Client: My target is an acetyltransferase-like enzyme of the isoleucine patch superfamily from Microbacterium thalassium, possibly just one domain of it.

Target sequence: MTLMTRLRQHRYVRRLRPMTVGRWTECLGTPLITATDAVAGDAFRVHSLGATTVIKGGGRLRFGDDVYLNSGVRIVCRQEVTIGSHVLIGFGAVILDSDQHPVGDAPVRTLPVRIGDGSWIAANAIILPGVTVGRRSIVGAGSVVTGDVPDEVVVAGNPARVVRQLSLPPDHKTAFGH

Starting minibinder, 65 residues: NERKEIKEAKKEAKKIVKAMAKKEKGDFVLFFVKNFIFKGKKYEAIVEVQRQEGILLIFILVIPS

Computed backbone of the complex, before any changes:
């Protein structure tokens, strides 16, 4: 590993503080990270370019390996958010495990969120508390996900519904073809 | 075989998306689904493409349709 590569890696890790991150991380721009219990695996990549990526809350936040958070992503973890490996969180997507604002007469809820390996949460999608997104699934741009998403599907809309079944080759690790 | 054909179709779709992105001014984020024909077969591309602070990113899944 060259001196320049070590310096870039150190800078990227510093930008991701106070998160614990694995090897080969990347961080372009400066995210706002106030999360107090956040851990990511290897090849964790965060962009904060043109729109600030925000990661906050005191809950247990975990990412697997090869997770990409695009610019403008907002993750608020009050209790538990678990994101698997080989996951893309698209530009401006929002992941919440707690209702930040009451909706009608419903009480504020805090419920764990899980996103399965290989899934793609597309631009500006919103994942609401208690949702499990299955493996190798796509949440279409601008969708509001209020209920669980099966494996290997595309969901879209508000509220999101299954609009397509995927038949991904066994050797694809991700819904977005890598 | 089918996997090789899909890989070739994906290369073609990426080329088209890059050309489209060149026409966009400034920063942008686009998400779309597009059907296309490549070497006589129908495909569907699910695309997220963006430019932020001069950095172009393309995320794409190509599947037979």
């Amino acid at each position: 590993m060259t001196l320049m590569t070590r310096l870039r890696q150190h800078r990227y890790v510093r930008r991701l503080r106070p998160m614990t991150v694995g090897r080969w991380t990347e961080c372009l721009g400066t995210p706002l990270i106030t999360a107090t219990d956040a851990v990511a695996g290897d090849a964790f990549r965060v962009h904060s370019l043109g729109a600030t990526t925000v990661i906050k809350g005191g809950g247990r936040l975990r990412f697997g390996d090869d997770v990409y958070l695009n610019s403008g992503v907002r993750i608020v973890c009050r209790q538990e958010v678990t994101i698997g490996s080989h996951v893309l969180i698209g530009f401006g997507a929002v992941i919440l495990d707690s209702d930040q604002h009451p909706v009608g007469d419903a009480p504020v809820r805090t419920l764990p969120v899980r996103i399965g390996d290989g899934s793609w949460i597309a631009a500006n999608a919103i994942i609401l508390p208690g949702v499990t997104v299955g493996r190798r699934s796509i949440v279409g741009a601008g969708s509001v996900v209020t209920g669980d998403v099966p494996d290997e599907v595309v969901v879209a809309g508000n509220p999101a519904r299954v609009v397509r079944q995927l038949s991904l080759p066994p050797d694809h690790k991700t819904a977005f073809g890598h | 075989n089918e996997r090789k054909e899909i890989k070739e179709a994906k290369k073609e779709a990426k080329k088209i998306v890059k050309a489209m992105a060149k026409k966009e001014k400034g920063d942008f984020v686009l998400f779309f689904v597009k059907n296309f024909i490549f070497k006589g077969k129908k495909y569907e591309a699910i695309v997220e493409v963006q430019r932020q602070e001069g950095i172009l990113l393309i995320f794409i899944l190509v599947i037979p349709s």

Where does the binder sit?

Consultant: Two of its strands and nearby loops cover a largely aromatic surface around the target's Y68, F91 and W120, with L49 at one edge and R164 at another. Its first helix lies by the target's C-terminal tail. All structures and outcomes here are computational predictions, not assay measurements. Each variant is compared with the template, the best design so far.

Client: What does E48Y+F59G+I60R do?

Consultant: The calculation strongly disfavors it, and finds no reliable binding mode. In the template, the binder's E48 hydrogen-bonds to the target's W120 and the backbone of F91 and A123, while its F59 rests against the target's Y68, L88 and W120. Tyrosine probably cannot reproduce those bonds, and glycine removes the ring altogether. Arginine also adds charge at a marginal contact.

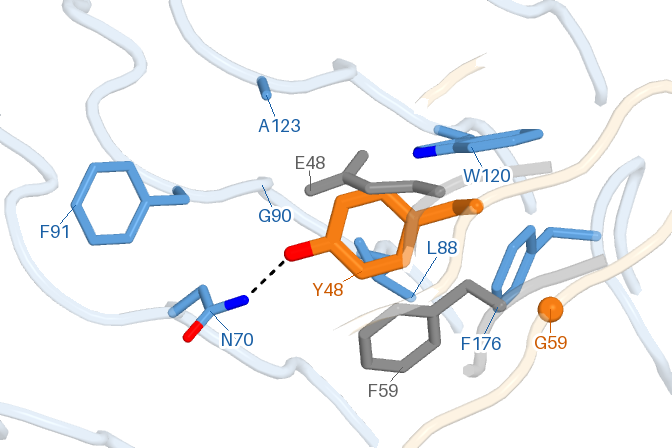
E48Y and F59G near the target's F91, W120 and A123, with old side chains gray, new ones orange and target residues blue. Only one of the repeated predictions is pictured each time, with dashes for its possible hydrogen bonds; the discussion ignores those that don't recur across predictions.

Client: And V29A+E48S+L57Q?

Consultant: Predicted binding is much weaker, with no dependable placement. Serine is probably too short to reach the partners of the binder's E48, and alanine offers the target's F91 less surface than valine. L57 only grazes the target, but none of the three is tested alone.

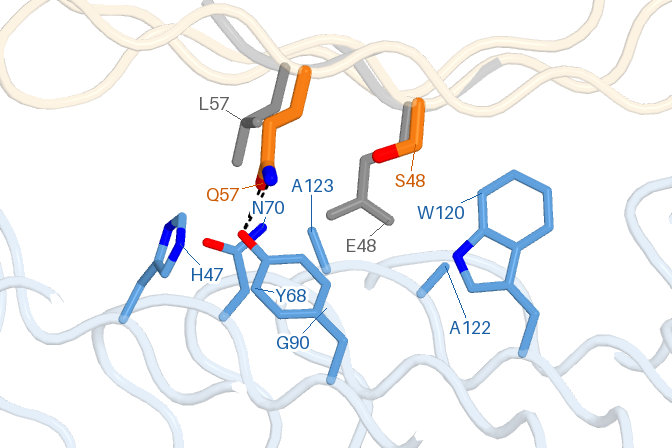
E48S and L57Q with the target's Y68, N70, W120 and A123.

Client: How about R3E+I55Y+L57S?

Consultant: It is favored by the calculation and becomes the template. On binder strand 3, Y55 lies against the target's L28 and L49, which isoleucine only brushed, and S57 hydrogen-bonds to the target's Y68 and N70. The binder's F59 and Q50 also gain contacts. These gains seem to outweigh the losses, including a salt bridge to the target's D171, which now faces a like charge in E3.

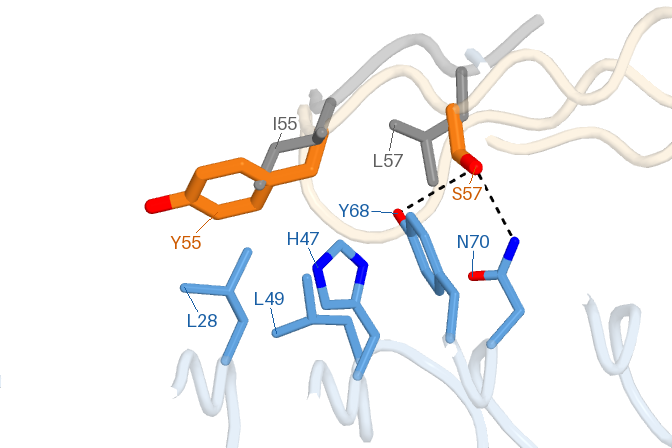
I55Y and L57S beside the target's L28, L49, Y68 and N70.

Client: What happens with E44T+Q52M?

Consultant: Predicted binding falls sharply. Methionine keeps glutamine's contacts with the target's L49 and F91, but threonine gives up the strand 2 salt bridge to the target's R164. That is the likelier cost, though the binder's S57 and F59 also lose touch with the target's N70.

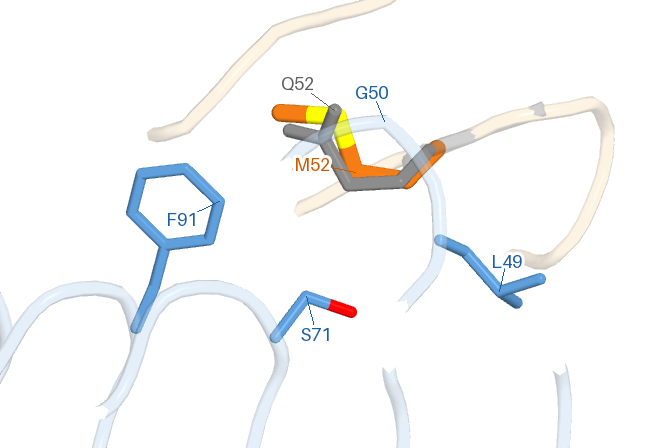
Q52M next to the target's L49 and F91.

Client: And V29Y+Q50L+E53Y?

Consultant: This is heavily disfavored, and the complex is too uncertain to assign contacts. Leucine cannot make the hydrogen bond from the binder's Q50 to the target's N70. In the binder's loops, tyrosines may crowd the target's F91 or disturb E53's bond to the target's G50 backbone.

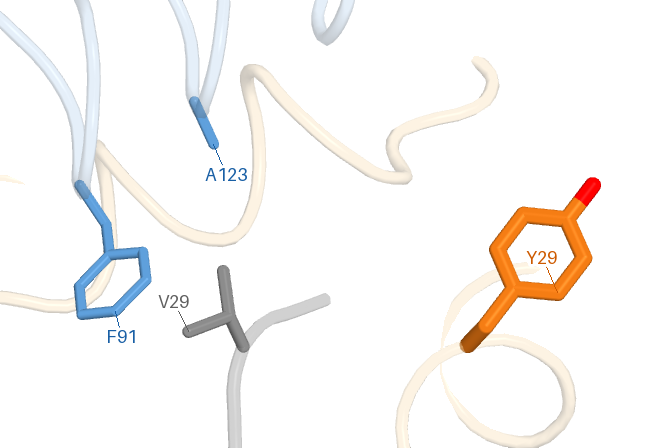
V29Y near the target's F91 and A123, with the variant laid onto the earlier design's pose.

Client: What about E3F+E48Q?

Consultant: The calculation goes firmly against it and settles on no clear arrangement. Phenylalanine removes the like charge near the target's D171. Glutamine keeps E48's shape but turns one accepting oxygen into a donor, which may suit the target's backbone and W120 poorly. E3F could share the blame.

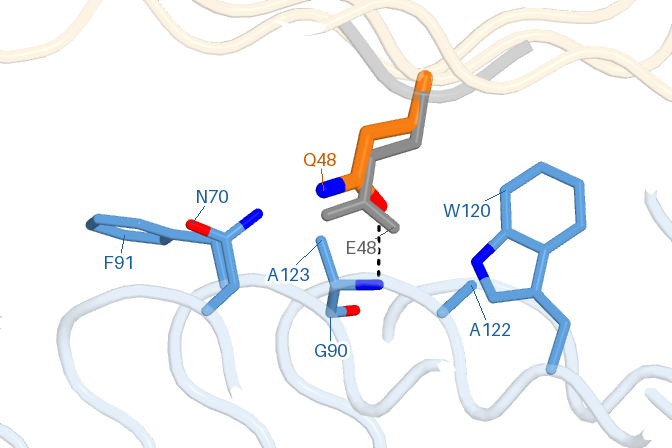
E48Q among the target's G90, F91, W120 and A123.

Client: How does K10R+Q50K+F59H fare?

Consultant: Predicted binding is far weaker, without a trustworthy pose. The binder's F59 sits among the target's Y68, N70, L88, G90 and W120, a mostly nonpolar site that a smaller, polar histidine may fill badly. Lysine also puts a charge where Q50 meets the target's N70 and F91. K10R alters only a glancing contact.

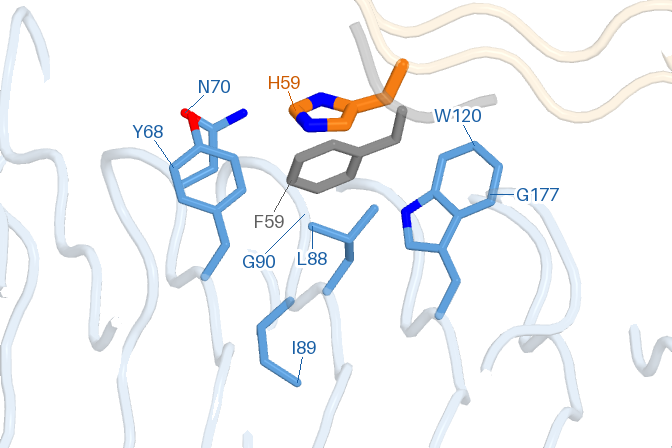
F59H surrounded by the target's Y68, L88, G90 and W120.

Client: And K18E+Q50S?

Consultant: Predicted binding is stronger, so both substitutions enter the template. The binder's S50 keeps the hydrogen bond to the target's N70, though it gives up contact with F91. A short side chain may make that bond with less loss of flexibility. Binder helix position 18 has no lasting target contact either way, so the contacts do not really explain the gain.

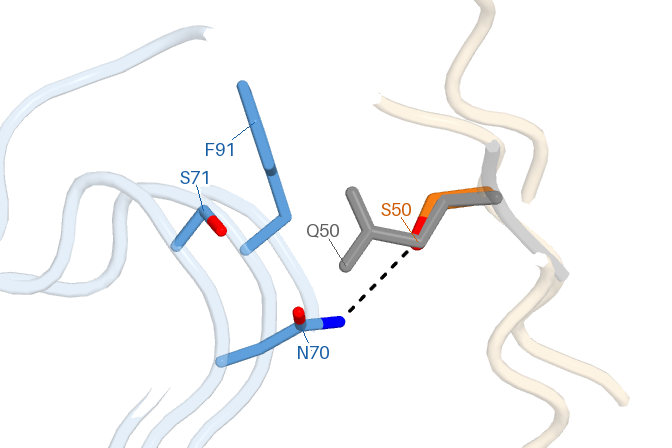
Q50S with the target's N70, S71 and F91.

Client: What comes of F31I+I58R?

Consultant: It is strongly disfavored. The binder's loop residue F31 spans the target's W120, A122, G140 and A141, whereas isoleucine reaches only A123 and A141. A flat ring plausibly covers these small residues and the tryptophan better. R58 also loses isoleucine's faint contact with the target's tail, and the binder's L61 leaves the target's L168.

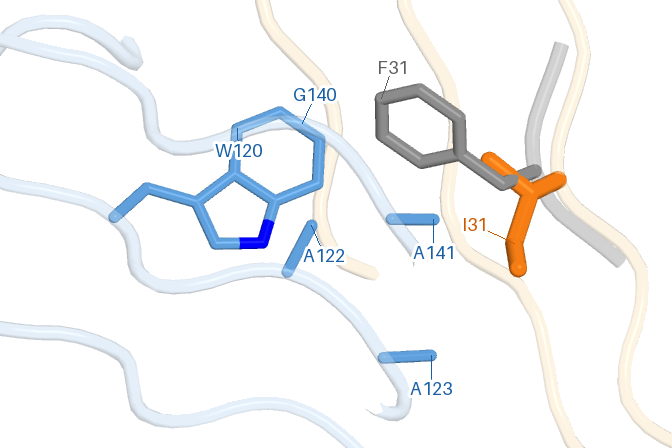
F31I by the target's W120, A122, A123 and A141.

Client: And V29L+E44Q+F59I?

Consultant: Predicted binding drops steeply, leaving no convincing complex. The substitutions look mild, but glutamine removes the charge that pairs with the target's R164, and branched isoleucine replaces the ring beside the target's Y68 and W120. Leucine adds bulk against the target's F91. Their effects cannot be separated.

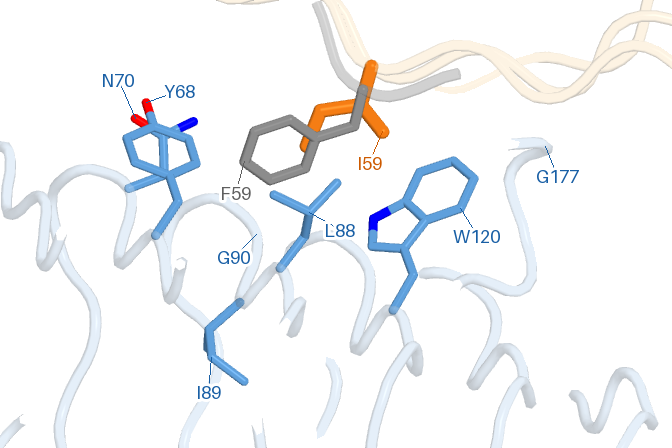
F59I amid the target's Y68, N70, L88 and W120.

Client: What about E53D+Y55T+I58A?

Consultant: The calculation disfavors it. Aspartate retains the bond to the target's G50 backbone, but threonine touches only the target's L49, where tyrosine also covered L28 and H47. That smaller footprint is a plausible cause. Alanine loses a slight contact with the target's tail, and the binder's S57 no longer bonds to the target's N70.

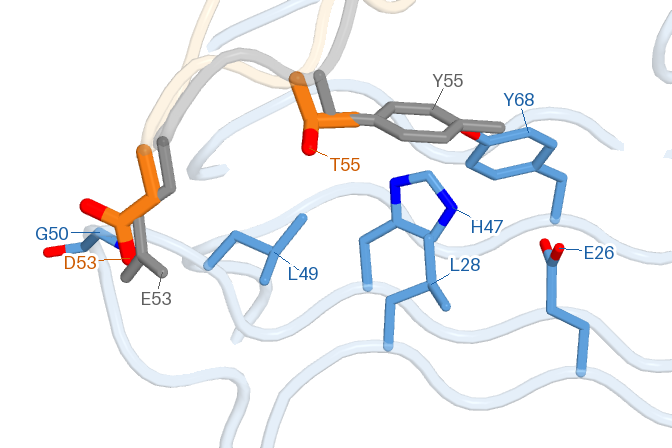
Y55T and E53D near the target's L28, H47, L49 and G50.

Client: And K14E+E44S+E53N?

Consultant: Predicted binding is much weaker. Serine loses the salt bridge to the target's R164, asparagine loses the bond to its G50 backbone, and E14 no longer reaches its H178. Every replacement of the binder's E44 so far removes the charge and accompanies a large decline, which suggests that the ion pair matters.

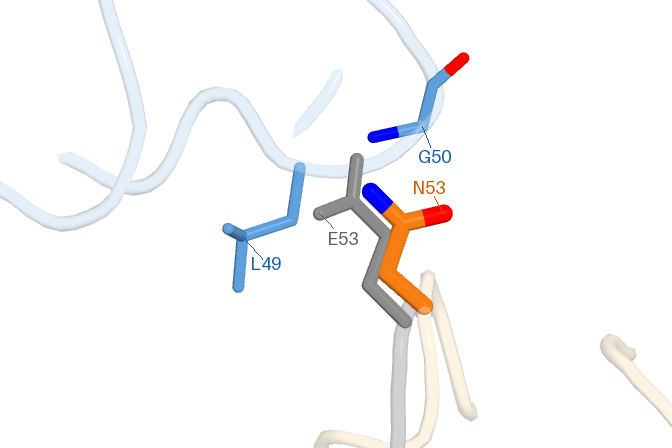
E53N beside the target's L49 and G50.

Client: What does K14R+V49P+I63L do?

Consultant: This variant is favored and becomes the template. The binder's R14 hydrogen-bonds to the target's H178 backbone, which lysine only skimmed. Along the same helix, I6 now meets the target's A175 and K10 bonds to the backbone of its K173 and T174. Better anchoring of the tail may explain the gain, despite S57 losing its bond to the target's N70. The binder's L63 touches lightly and P49 makes no steady contact, so their roles are unclear.

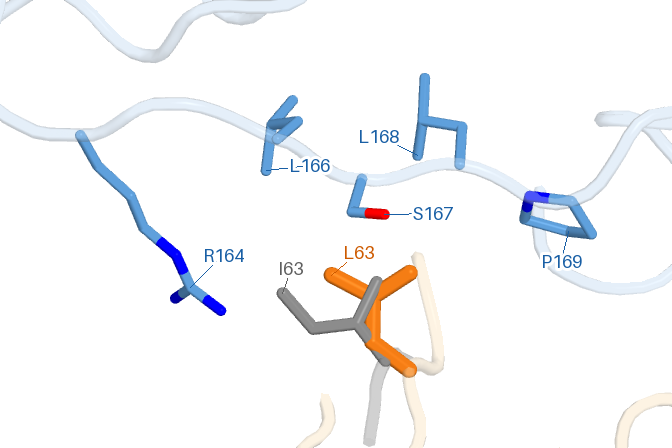
I63L along the target's R164, L166, L168 and P169.

Client: And E48P+E53R+S57N?

Consultant: It is heavily disfavored, with no credible docking. Proline removes E48's hydrogen bonds to the target's F91, W120 and A123, and may distort binder strand 2. Arginine reverses the charge near the target's G50, and asparagine changes the binder's link to the target's Y68. Losing E48 is my main suspect.

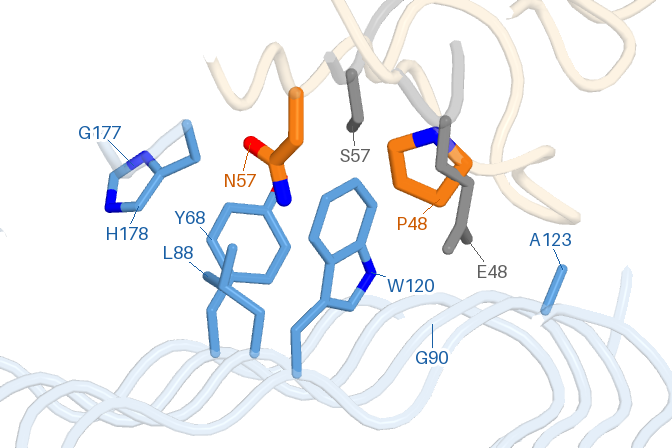
E48P and S57N near the target's Y68, W120 and A123, with the variant laid onto the earlier design's pose.

Client: How about I46F+S57N+L63I?

Consultant: Predicted binding is weaker. Yet the binder's F46 reaches beyond the target's W120 to I138, V154 and L166, its N57 bonds to the target's Y68 and N70, and its I63 settles against the target's L168. Meanwhile the binder's I6 loses the target's A175, and its K10 loses the bonds to the target's K173 and T174. The local gains may come at the tail's expense.

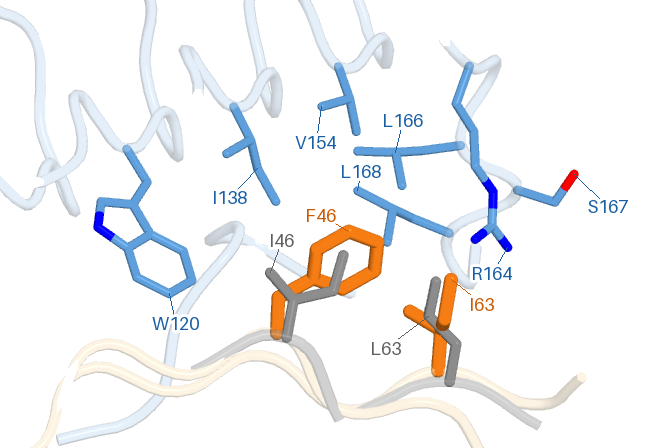
I46F and L63I with the target's W120, I138, V154 and L168.

Client: And A19E+I46F+S57Q?

Consultant: The calculation disfavors it by a wide margin. The binder's Q57 still bonds to the target's Y68, and its E19 makes no regular contact. F46 again extends to the target's I138 and V154, and the same binder I6 and K10 contacts disappear. The larger ring may displace the tail, although both variants also enlarge binder position 57.

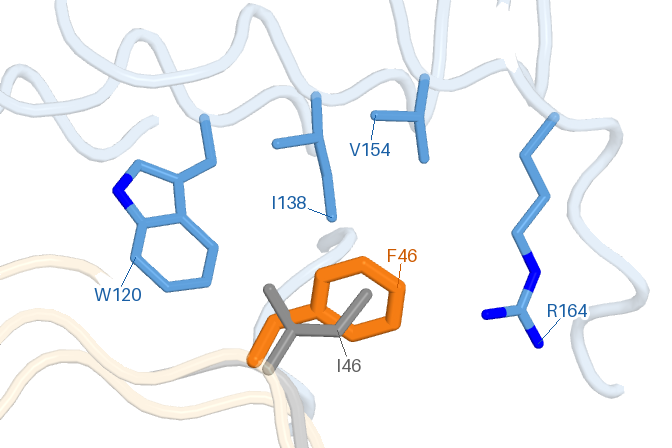
I46F against the target's W120, I138, V154 and R164.

Client: What about V62P+L63I?

Consultant: Predicted binding is far weaker, and no pose can be trusted. The binder's V62 forms a backbone-to-backbone hydrogen bond with the target's A175. Proline has no amide hydrogen and fits strands poorly, so it probably breaks this pairing. Isoleucine at binder position 63 was present in earlier templates, making it a less likely cause.

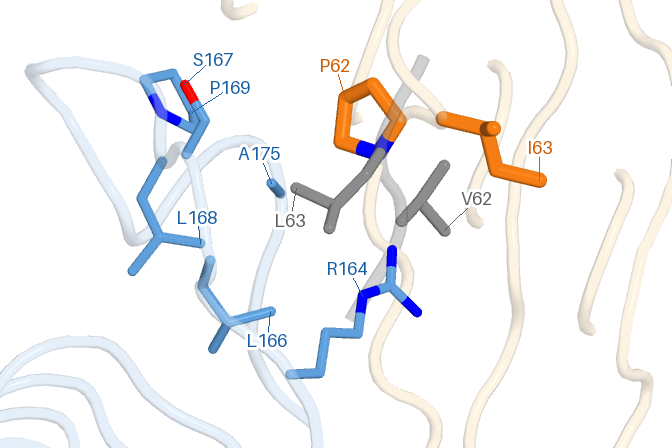
L63I and V62P near the target's L166, L168 and A175, with the variant laid onto the earlier design's pose.

Client: And K10Y+I60L+L61N?

Consultant: It is strongly disfavored, with the binder's position unresolved. Tyrosine lacks the amine that K10 offers to the target's tail backbone. Polar asparagine replaces a leucine nestled among the target's L166, L168, A175 and F176. I60L may matter less, since that binder residue bonds to the target's G177 through its backbone.

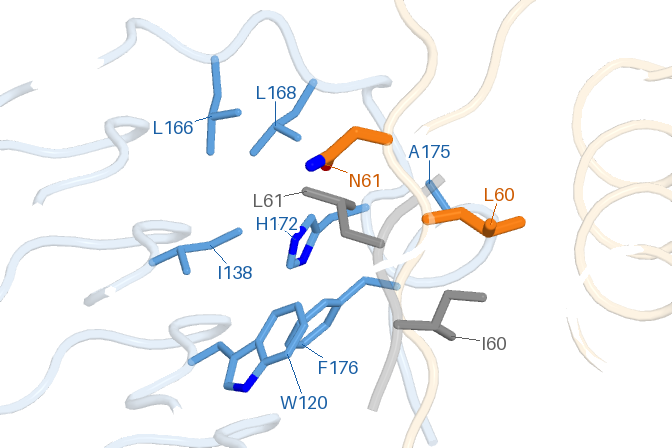
L61N and I60L by the target's L166, L168, A175 and F176, with the variant laid onto the earlier design's pose.

Client: Which design is best overall?

Consultant: The one carrying R3E+K14R+K18E+V49P+Q50S+I55Y+L57S+I63L. Its predicted binding is much stronger than the start's, and its interface is modelled with confidence.

Final sequence: NEEKEIKEAKKEARKIVEAMAKKEKGDFVLFFVKNFIFKGKKYEAIVEPSRQEGYLSIFILVLPS

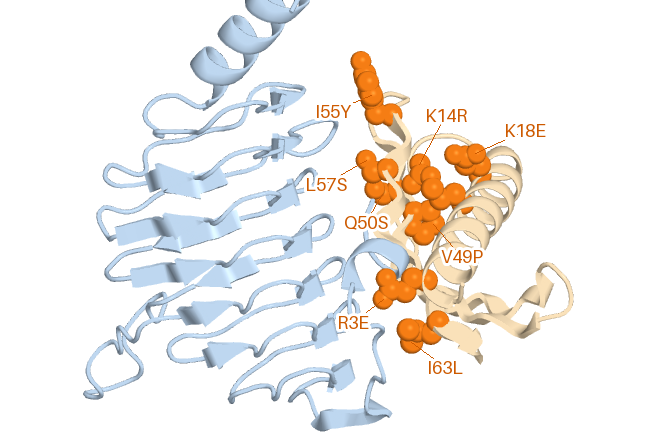
The whole final complex, with the target pale blue, the binder pale orange and side chains that differ from the start as orange spheres.

Client: So what does this target want from a binder?

Consultant: The predictions favor a nonpolar center with well-placed polar partners, though substitutions always come in groups, so each assignment is an inference. Around the target's W120, they favor phenylalanine at binder positions 31 and 59, isoleucine at 46 and a glutamate at 48 that bonds to the tryptophan and nearby backbone. Binder V29 lies against the target's F91.

Toward the edges, they favor binder E44 opposite the target's R164, a broad ring at binder position 55 over the target's L28 and L49, and an acidic residue at binder position 53 by the target's G50. Small serines at binder positions 50 and 57 serve the target's N70 and Y68. The target's tail is held by the binder's K10 and R14, its hydrophobic I6 and L61, and its backbone at 60 and 62.

They disfavor replacing the binder's E48, neutralizing E44, shrinking the rings at 31, 55 or 59, making 61 polar, or putting proline at 62. Be wary, too, of extra bulk at binder position 46, where new contacts coincide with a looser modelled hold on the tail.